# A helical minibinder against a DUF3630 family protein

The starting design is a 72-residue minibinder that lays two helices across a patch made mostly of loops on its target, a DUF3630 family protein from Alteromonadaceae.

Target: MQNLTKEDIQQHAVVNEQSVEIRVALPLTPLKTQQWAEKFCGLFDFKLSETDWGADRFQAVITANKGDTDLQCMLCIEWLCEAIWLEPIGTQQSPSIILNYLIQQ

Starting design: SRAIRRERRGFFAALADVVARGEAEFDRLIRNAAGGVERARLERAHRRYRRNVKSYTANMNAEYDELERLFP

This is the structural model for those sequences.
């Protein structure tokens, strides 16, 4: 069972035009995905909500409301493509804003 | 349990559909590859995708096996 750390996520987060890709090992199953998402949110002070499950994907809304930060994004996992990423939600958000938040925690 | 077995059947039917679409997309991309380097890259990604399908399927079958054992 892989131990998820803040530092590992910060070192492997990569911005692209639409999202922040997190290049770490995926949780193996839906049960482990719930645990993974909760741990990820705990590490970065996100609140997890609005979970949605498909056959090969998981997504949830995550929010951070602390200090000057008011951040909302979609946490997405797709197993068959080995992908974890964060998509900004709303017109005032961007992948760069998400990455800066992750790095500063 | 009858509910777990129904859920299991639905999950793997949906997964099969996702896999079929993914296979069609890889076939399209490889057919349209710009050259040998790109084609080789796509073929490696396709092999990784197929490995991931196998691993995920095995993990999900194990999870449903356990659920059915706990809630017969």
């Amino acid at each position: 069972m892989q131990n998820l750390t803040k530092e590992d996520i910060q070192q492997h987060a990569v911005v692209n035009e639409q999202s922040v890709e997190i290049r770490v090992a995926l949780p193996l199953t839906p049960l482990k995905t719930q645990q993974w998402a909760e741990k990820f949110c705990g590490l970065f002070d996100f609140k997890l909500s609005e979970t949605d499950w498909g056959a090969d994907r998981f997504q949830a809304v995550i929010t951070a409301n602390k200090g000057d930060t008011d951040l909302q994004c979609m946490l997405c996992i797709e197993w068959l493509c080995e992908a974890i990423w964060l998509e900004p939600i709303g017109t005032q958000q961007s992948p760069s804003i998400i990455l800066n938040y992750l790095i500063q925690q | 349990s009858r509910a777990i077995r129904r859920e299991r059947r639905g999950f793997f039917a949906a997964l099969a559909d996702v896999v079929a679409r993914g296979e069609a997309e890889f076939d399209r991309l490889i057919r349209n590859a710009a050259g040998g380097v790109e084609r080789a890259r796509l073929e490696r990604a396709h092999r990784r995708y197929r490995r991931n399908v196998k691993s995920y399927t095995a993990n999900m079958n194990a999870e449903y096996d356990e659920l059915e054992r706990l809630f017969p």

From binder helix 1, F11 and L15 rest on target A55, and V18 on target D56. From helix 2, Y49, N52 and V53 surround target L80, with N52 hydrogen bonding to its backbone and touching target E82. Binder Y56 bridges these loops, hydrogen bonding to the backbone of target A55 and lying against target A55, D56, W79 and L80. Farther along, binder M60 meets target P30, while binder E63 touches target L31 and hydrogen bonds to target T29.

All structures and binding effects here are computed, and may be mistaken. Each design is made from, and compared with, the best so far, called the template.

## The central loops and the P30 edge

The first design combines Y49F and Y56H, and the predicted effect is strongly positive. F49 keeps the contact with target L80 without a hydroxyl. H56 retains the backbone hydrogen bond and the contacts with target W79 and L80, but no longer presses on target A55 and D56. Binder E63 also trades its hydrogen bond to target T29 for contact with target P30. The smaller histidine ring may fit better between the loops, though this design cannot separate the two changes. Both enter the template.

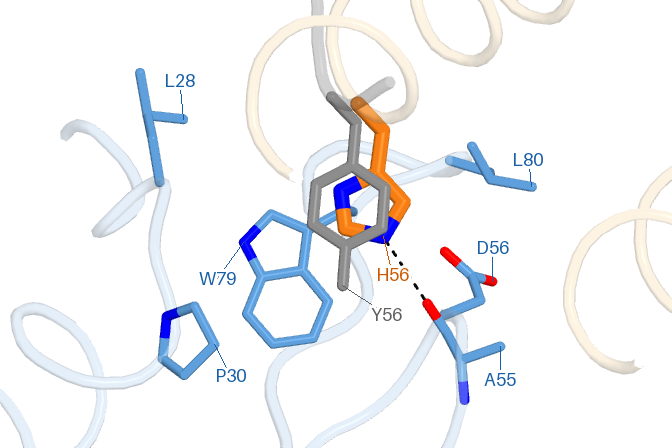
Y56H near target A55, D56, W79 and L80, with the old side chain gray, the new one orange and target residues blue. The close-ups each come from a single predicted structure, whose polar contacts are dashed; the text follows the consensus of the predictions, so the two can differ.

F11V is computed to be strongly unfavorable. The phenylalanine lies against target A55, which valine hardly reaches. Binder N59 and E63 gain hydrogen bonds to the backbone of target L28 and L31, respectively, but these apparently cannot replace a broad nonpolar ring covering the alanine.

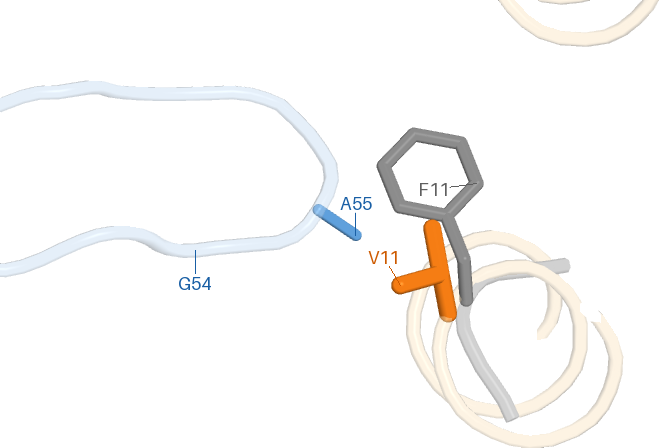
F11V beside target G54 and A55.

For E63Y, the predicted effect is positive. Glutamate touches target T29 and P30, whereas tyrosine rests on P30 alone. Aromatic faces pair well with proline rings, so tyrosine probably suits this surface better than a carboxylate does. Y63 joins the template.

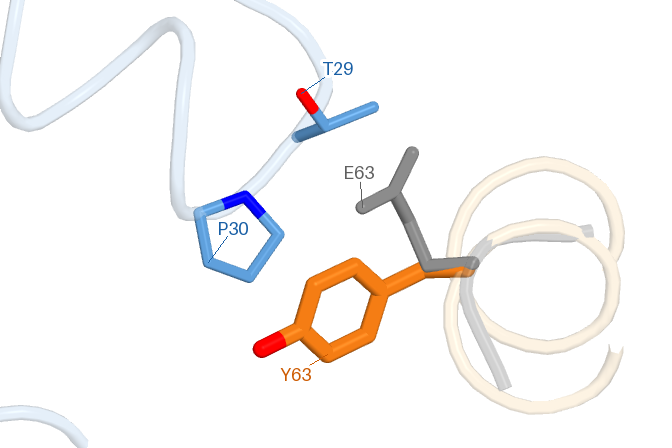
E63Y beside target T29 and P30.

## Around target A55 and L80

Together, F11S, R48K and N52D are computed to be strongly unfavorable. The binder has no reliable placement, so only the old contacts can guide us. Serine removes the ring over target A55, and aspartate replaces the amide bonded to the backbone of target L80 with a negative charge near target E82. Binder R48 only grazes E82 in the template. Either F11S or N52D could plausibly do harm, but no change is isolated.

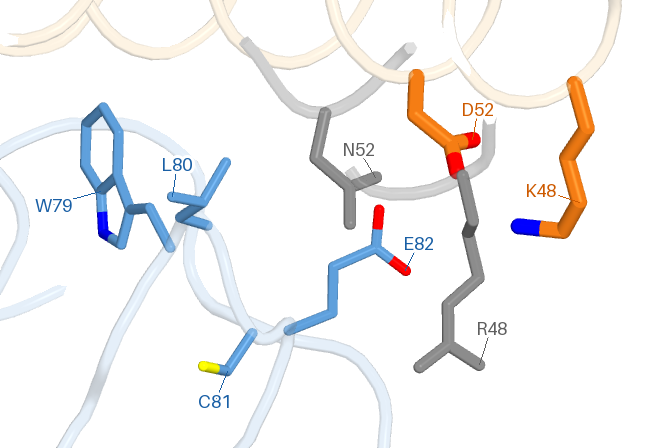
N52D and R48K near target W79, L80, C81 and E82.

With D17R, the predicted effect is about neutral. Neither side chain makes lasting contact with the target, which probably explains why reversing the charge matters so little. The template keeps D17.

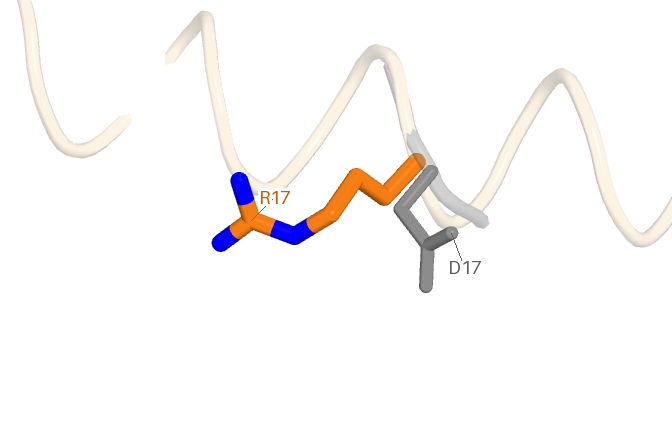
D17R, with no target residue near enough to be drawn.

L15Y has a large negative predicted effect. Leucine sits on target A55, but tyrosine lies against target L80 instead. Meanwhile, binder H56 loses both its contact with L80 and its hydrogen bond to the A55 backbone. The longer aromatic side chain seems to intrude on the histidine's site, gaining a contact at a neighbor's expense.

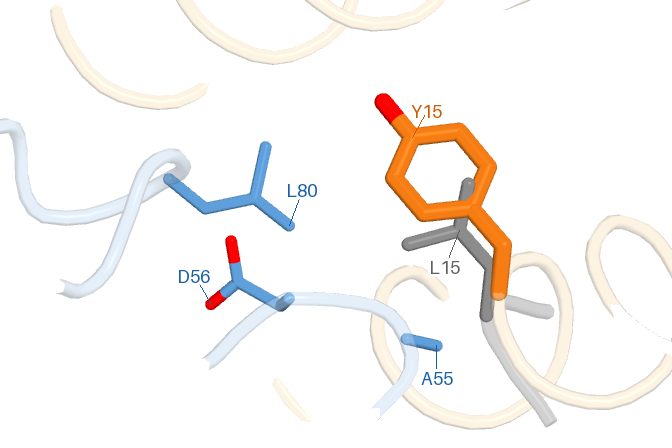
L15Y near target A55, D56 and L80.

A design carrying N52W, V53Y and H56Y is computed to be highly unfavorable. All three original residues touch target L80, and all three replacements are bigger. No dependable complex emerges, so crowding around that leucine is only an inference, as is any cost of removing the N52 amide that bonds to its backbone.

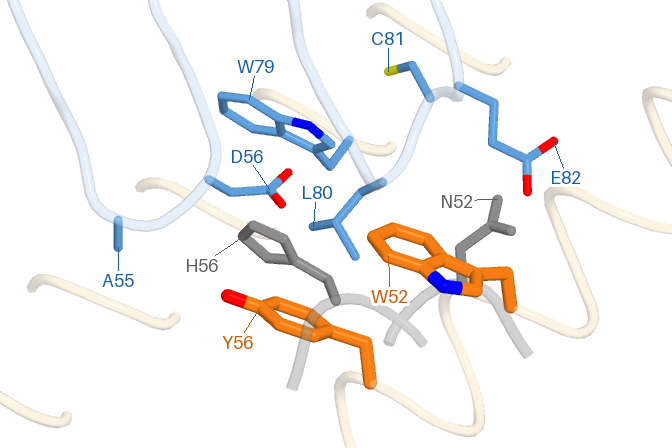
N52W and H56Y near target A55, D56 and W79 through E82.

For H56Y alone, the predicted effect is strongly negative. Tyrosine keeps the hydrogen bond to the backbone of target A55 and the contacts with target W79 and L80, and adds packing against target A55 and D56. That extra contact may reflect a ring too large for the space. This reversal isolates position 56 and suggests that histidine contributes to the first design's gain.

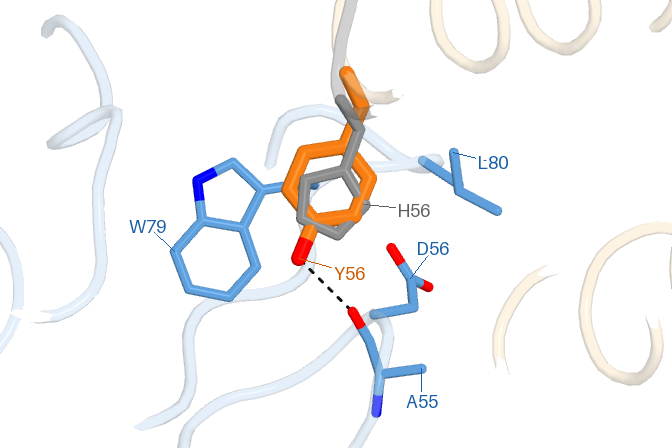
H56Y among target A55, D56, W79 and L80.

Combining F11D, F49V and H56Y is computed to be very unfavorable, and leaves the binding geometry uncertain. The design puts a charge where a ring covered target A55, shortens a side chain that reached target L80, and restores the tyrosine already disfavored alone. Their shares of the loss are unknown.

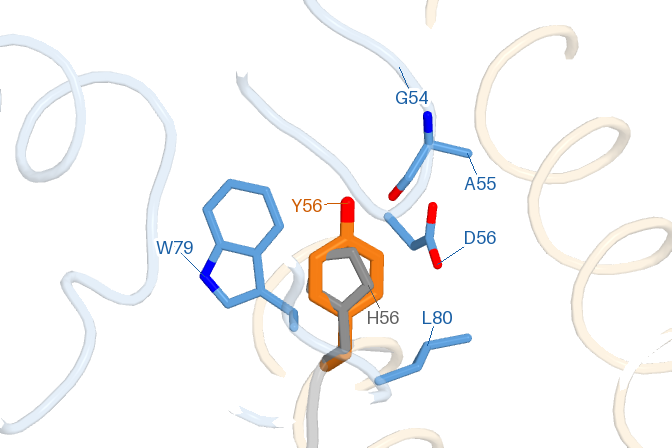
H56Y near target A55, D56, W79 and L80, with the variant laid onto the template's pose.

## The D56 and E82 flanks and the loops between

The next design makes V18I, E25R and F49M, with a positive predicted effect. I18 stays on target D56, M49 stays on target L80, and position 25 has no persistent target contact before or after. The new interactions come from unchanged binder R48, which forms a salt bridge with target E82 and a hydrogen bond to the backbone of target C81. Slightly different packing may let the arginine settle there, but no single change can take the credit. All three pass into the template.

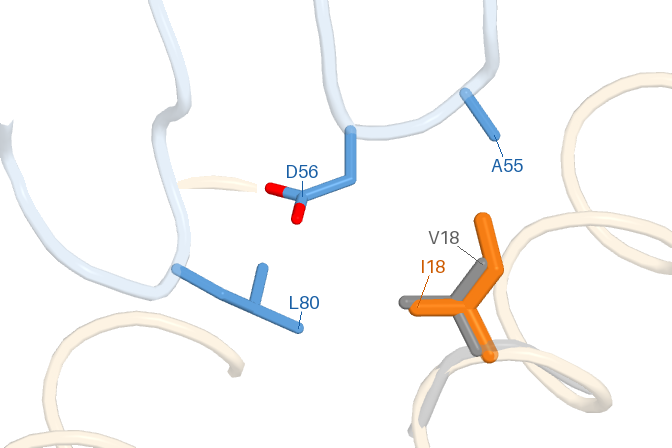
V18I near target A55, D56 and L80.

A14Y, I18M and Y63E are jointly computed to be strongly unfavorable, with no trustworthy arrangement of the two chains. Binder A14 only brushes target A55, but that need not mean there is room for tyrosine. The design also swaps the branched side chain on target D56 for a flexible one and gives up the favorable ring on target P30.

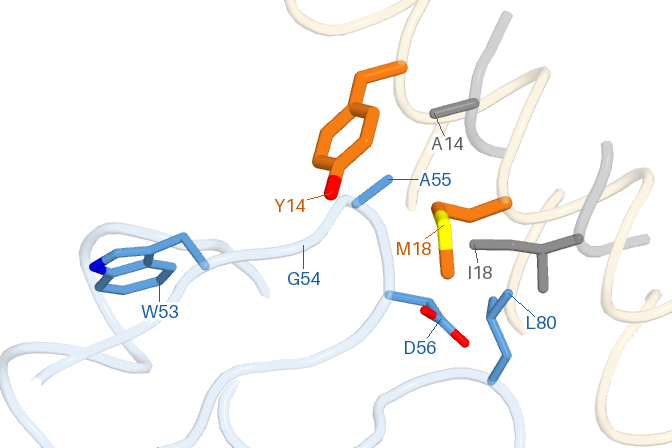
I18M and A14Y near target W53, G54, A55, D56 and L80.

Returning three positions to their starting residues, through I18V, H56Y and Y63E, has a large negative predicted effect. The new contacts cannot be read with confidence. The loss does agree with the earlier single changes, which favor histidine between the loops and tyrosine on target P30, and so it says little about valine at 18.

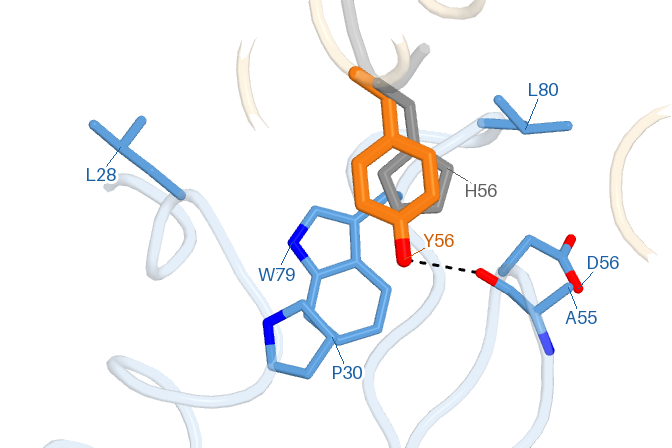
H56Y with target L28, P30, A55, D56, W79 and L80.

Pairing L15I with H56Y is computed to be highly unfavorable, and the binder finds no well-defined position. Isoleucine branches closer to the backbone than leucine and might cover target A55 less well, but the tyrosine could explain the result by itself.

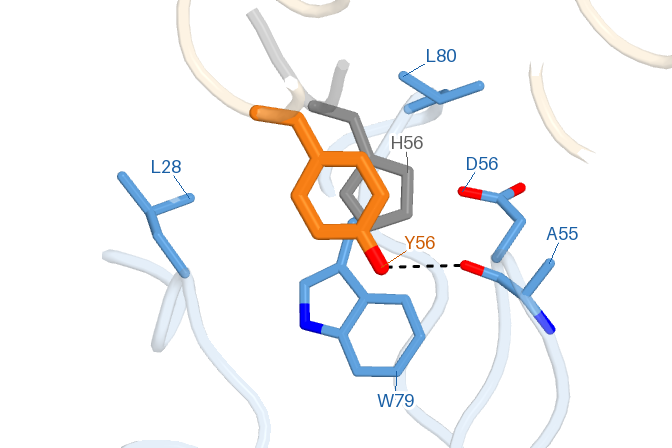
H56Y near target L28, A55, D56, W79 and L80.

When H56Y is made alone on this template, the predicted effect is again strongly negative. Histidine links the backbone of target A55 to target W79 and L80, whereas tyrosine this time yields no reliable complex. The changes at binder positions 18, 25 and 49 evidently do not make the larger ring acceptable.

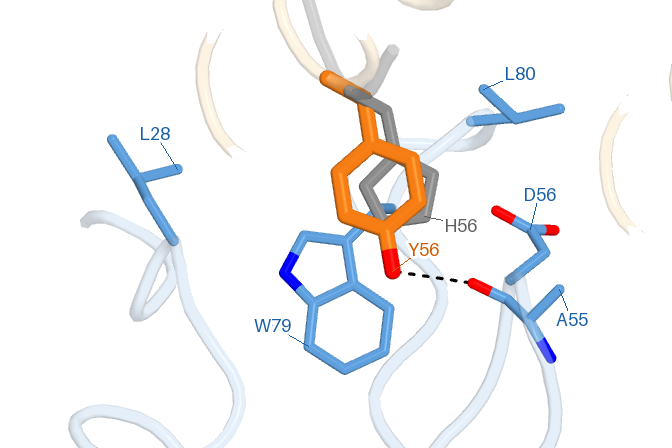
H56Y alongside target L28, A55, D56, W79 and L80.

## From the central loops out to L28 and E82

L15V, N59F and M60E together are computed to be very unfavorable, and how this design would sit is unclear. Valine shortens the side chain on target A55, phenylalanine adds bulk where asparagine skims target L28, and glutamate puts a charge where methionine covers target P30. Lost nonpolar packing is a reasonable guess, though it cannot be pinned on one position.

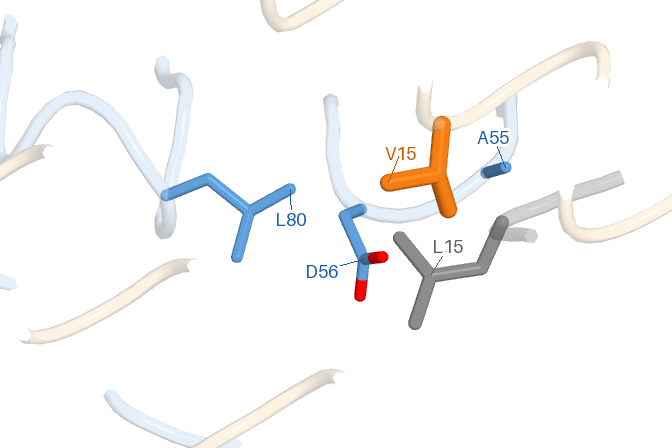
L15V near target A55, D56 and L80.

For G10N, M49F and H56Y, the predicted effect is strongly negative. Position 10 still has no stable target contact, and F49 touches target L80 as methionine does. Y56 keeps the backbone hydrogen bond and again presses on target A55. Binder L15 loses its own contact with that alanine, and binder R48 loses its hydrogen bond to target C81. This fits the idea that tyrosine crowds the site, although the other changes may contribute.

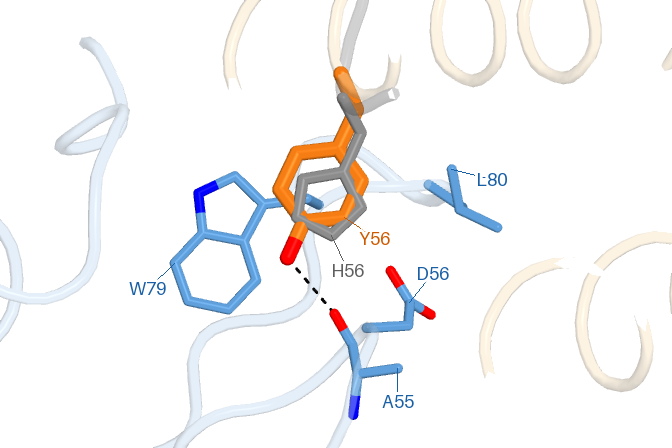
H56Y beside target A55, D56, W79 and L80.

The design with L15D and N59S is computed to be strongly unfavorable, and its placement is unresolved. Binder N59 makes only glancing contact with target L28, so suspicion falls mainly on aspartate, whose charge would be costly to bury where leucine meets target A55. The pair does not prove this.

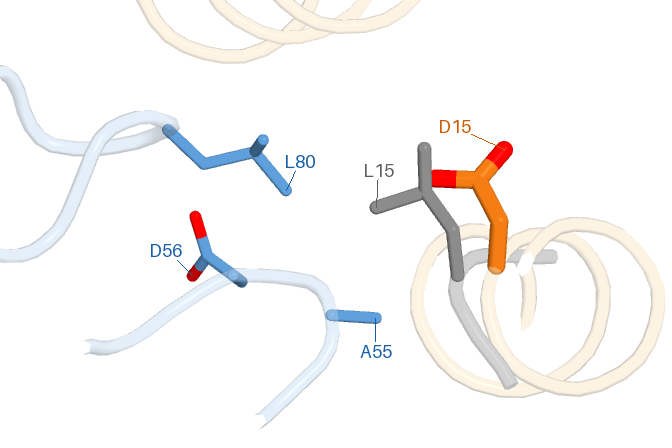
L15D near target A55, D56 and L80, with the variant superimposed on the template's pose.

R48I with N59R gives a negative predicted effect. Isoleucine scarcely reaches target E82 and loses both the salt bridge and the hydrogen bond to the backbone of target C81. In return, R59 lies against target L28 and bonds to its backbone, while binder R51 forms a salt bridge with E82 and binder N52 packs against that glutamate. These gains may soften the loss, but apparently do not replace what R48 provides. Neither change is kept.

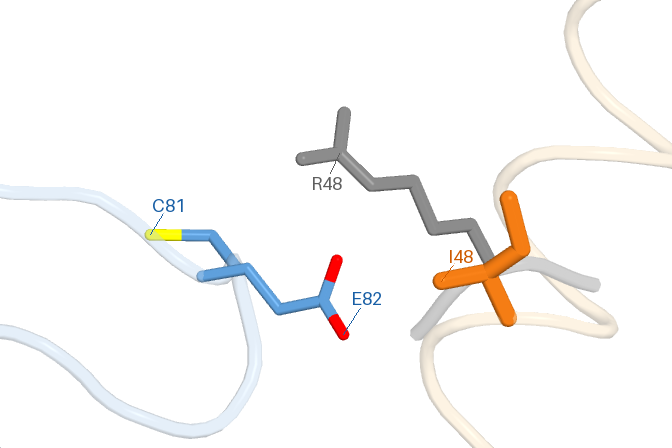
R48I beside target C81 and E82.

## The whole interface

The best design is the template established by V18I, E25R and F49M. It differs from the start by V18I, E25R, Y49M, Y56H and E63Y, whose combined predicted effect is strongly positive, and its interface is modelled with confidence.

Final design: SRAIRRERRGFFAALADIVARGEARFDRLIRNAAGGVERARLERAHRRMRRNVKSHTANMNAYYDELERLFP

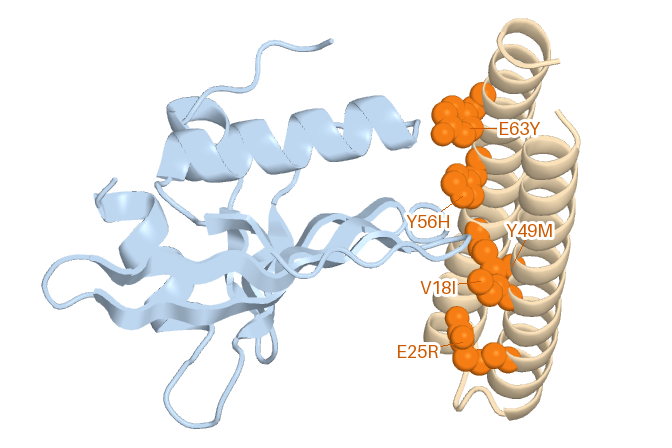
The final complex, with the target pale blue, the binder pale orange and side chains that differ from the start as orange spheres.

The predictions favor a binder that covers the target's loops with closely fitted nonpolar side chains and hydrogen bonds to their backbone. The clearest preference is histidine at binder position 56, reaching the backbone of target A55 while resting on target W79 and L80. On helix 1, they favor phenylalanine at 11 and leucine at 15 over target A55, and at the edge of the site, tyrosine at 63 on target P30.

Support for the rest comes from contacts and combined changes: nonpolar I18 on target D56, M49 and V53 on target L80, and M60 on target P30, with the N52 amide bonding to the backbone of target L80 and positively charged R48 engaging target C81 and E82.

The predictions argue against tyrosine at binder positions 15 or 56 and against shrinking F11. Less directly, they discourage acidic residues at 11, 15, 52 or 60 and several bulky rings around target L80. Between these loops, fit appears to matter more than added contact.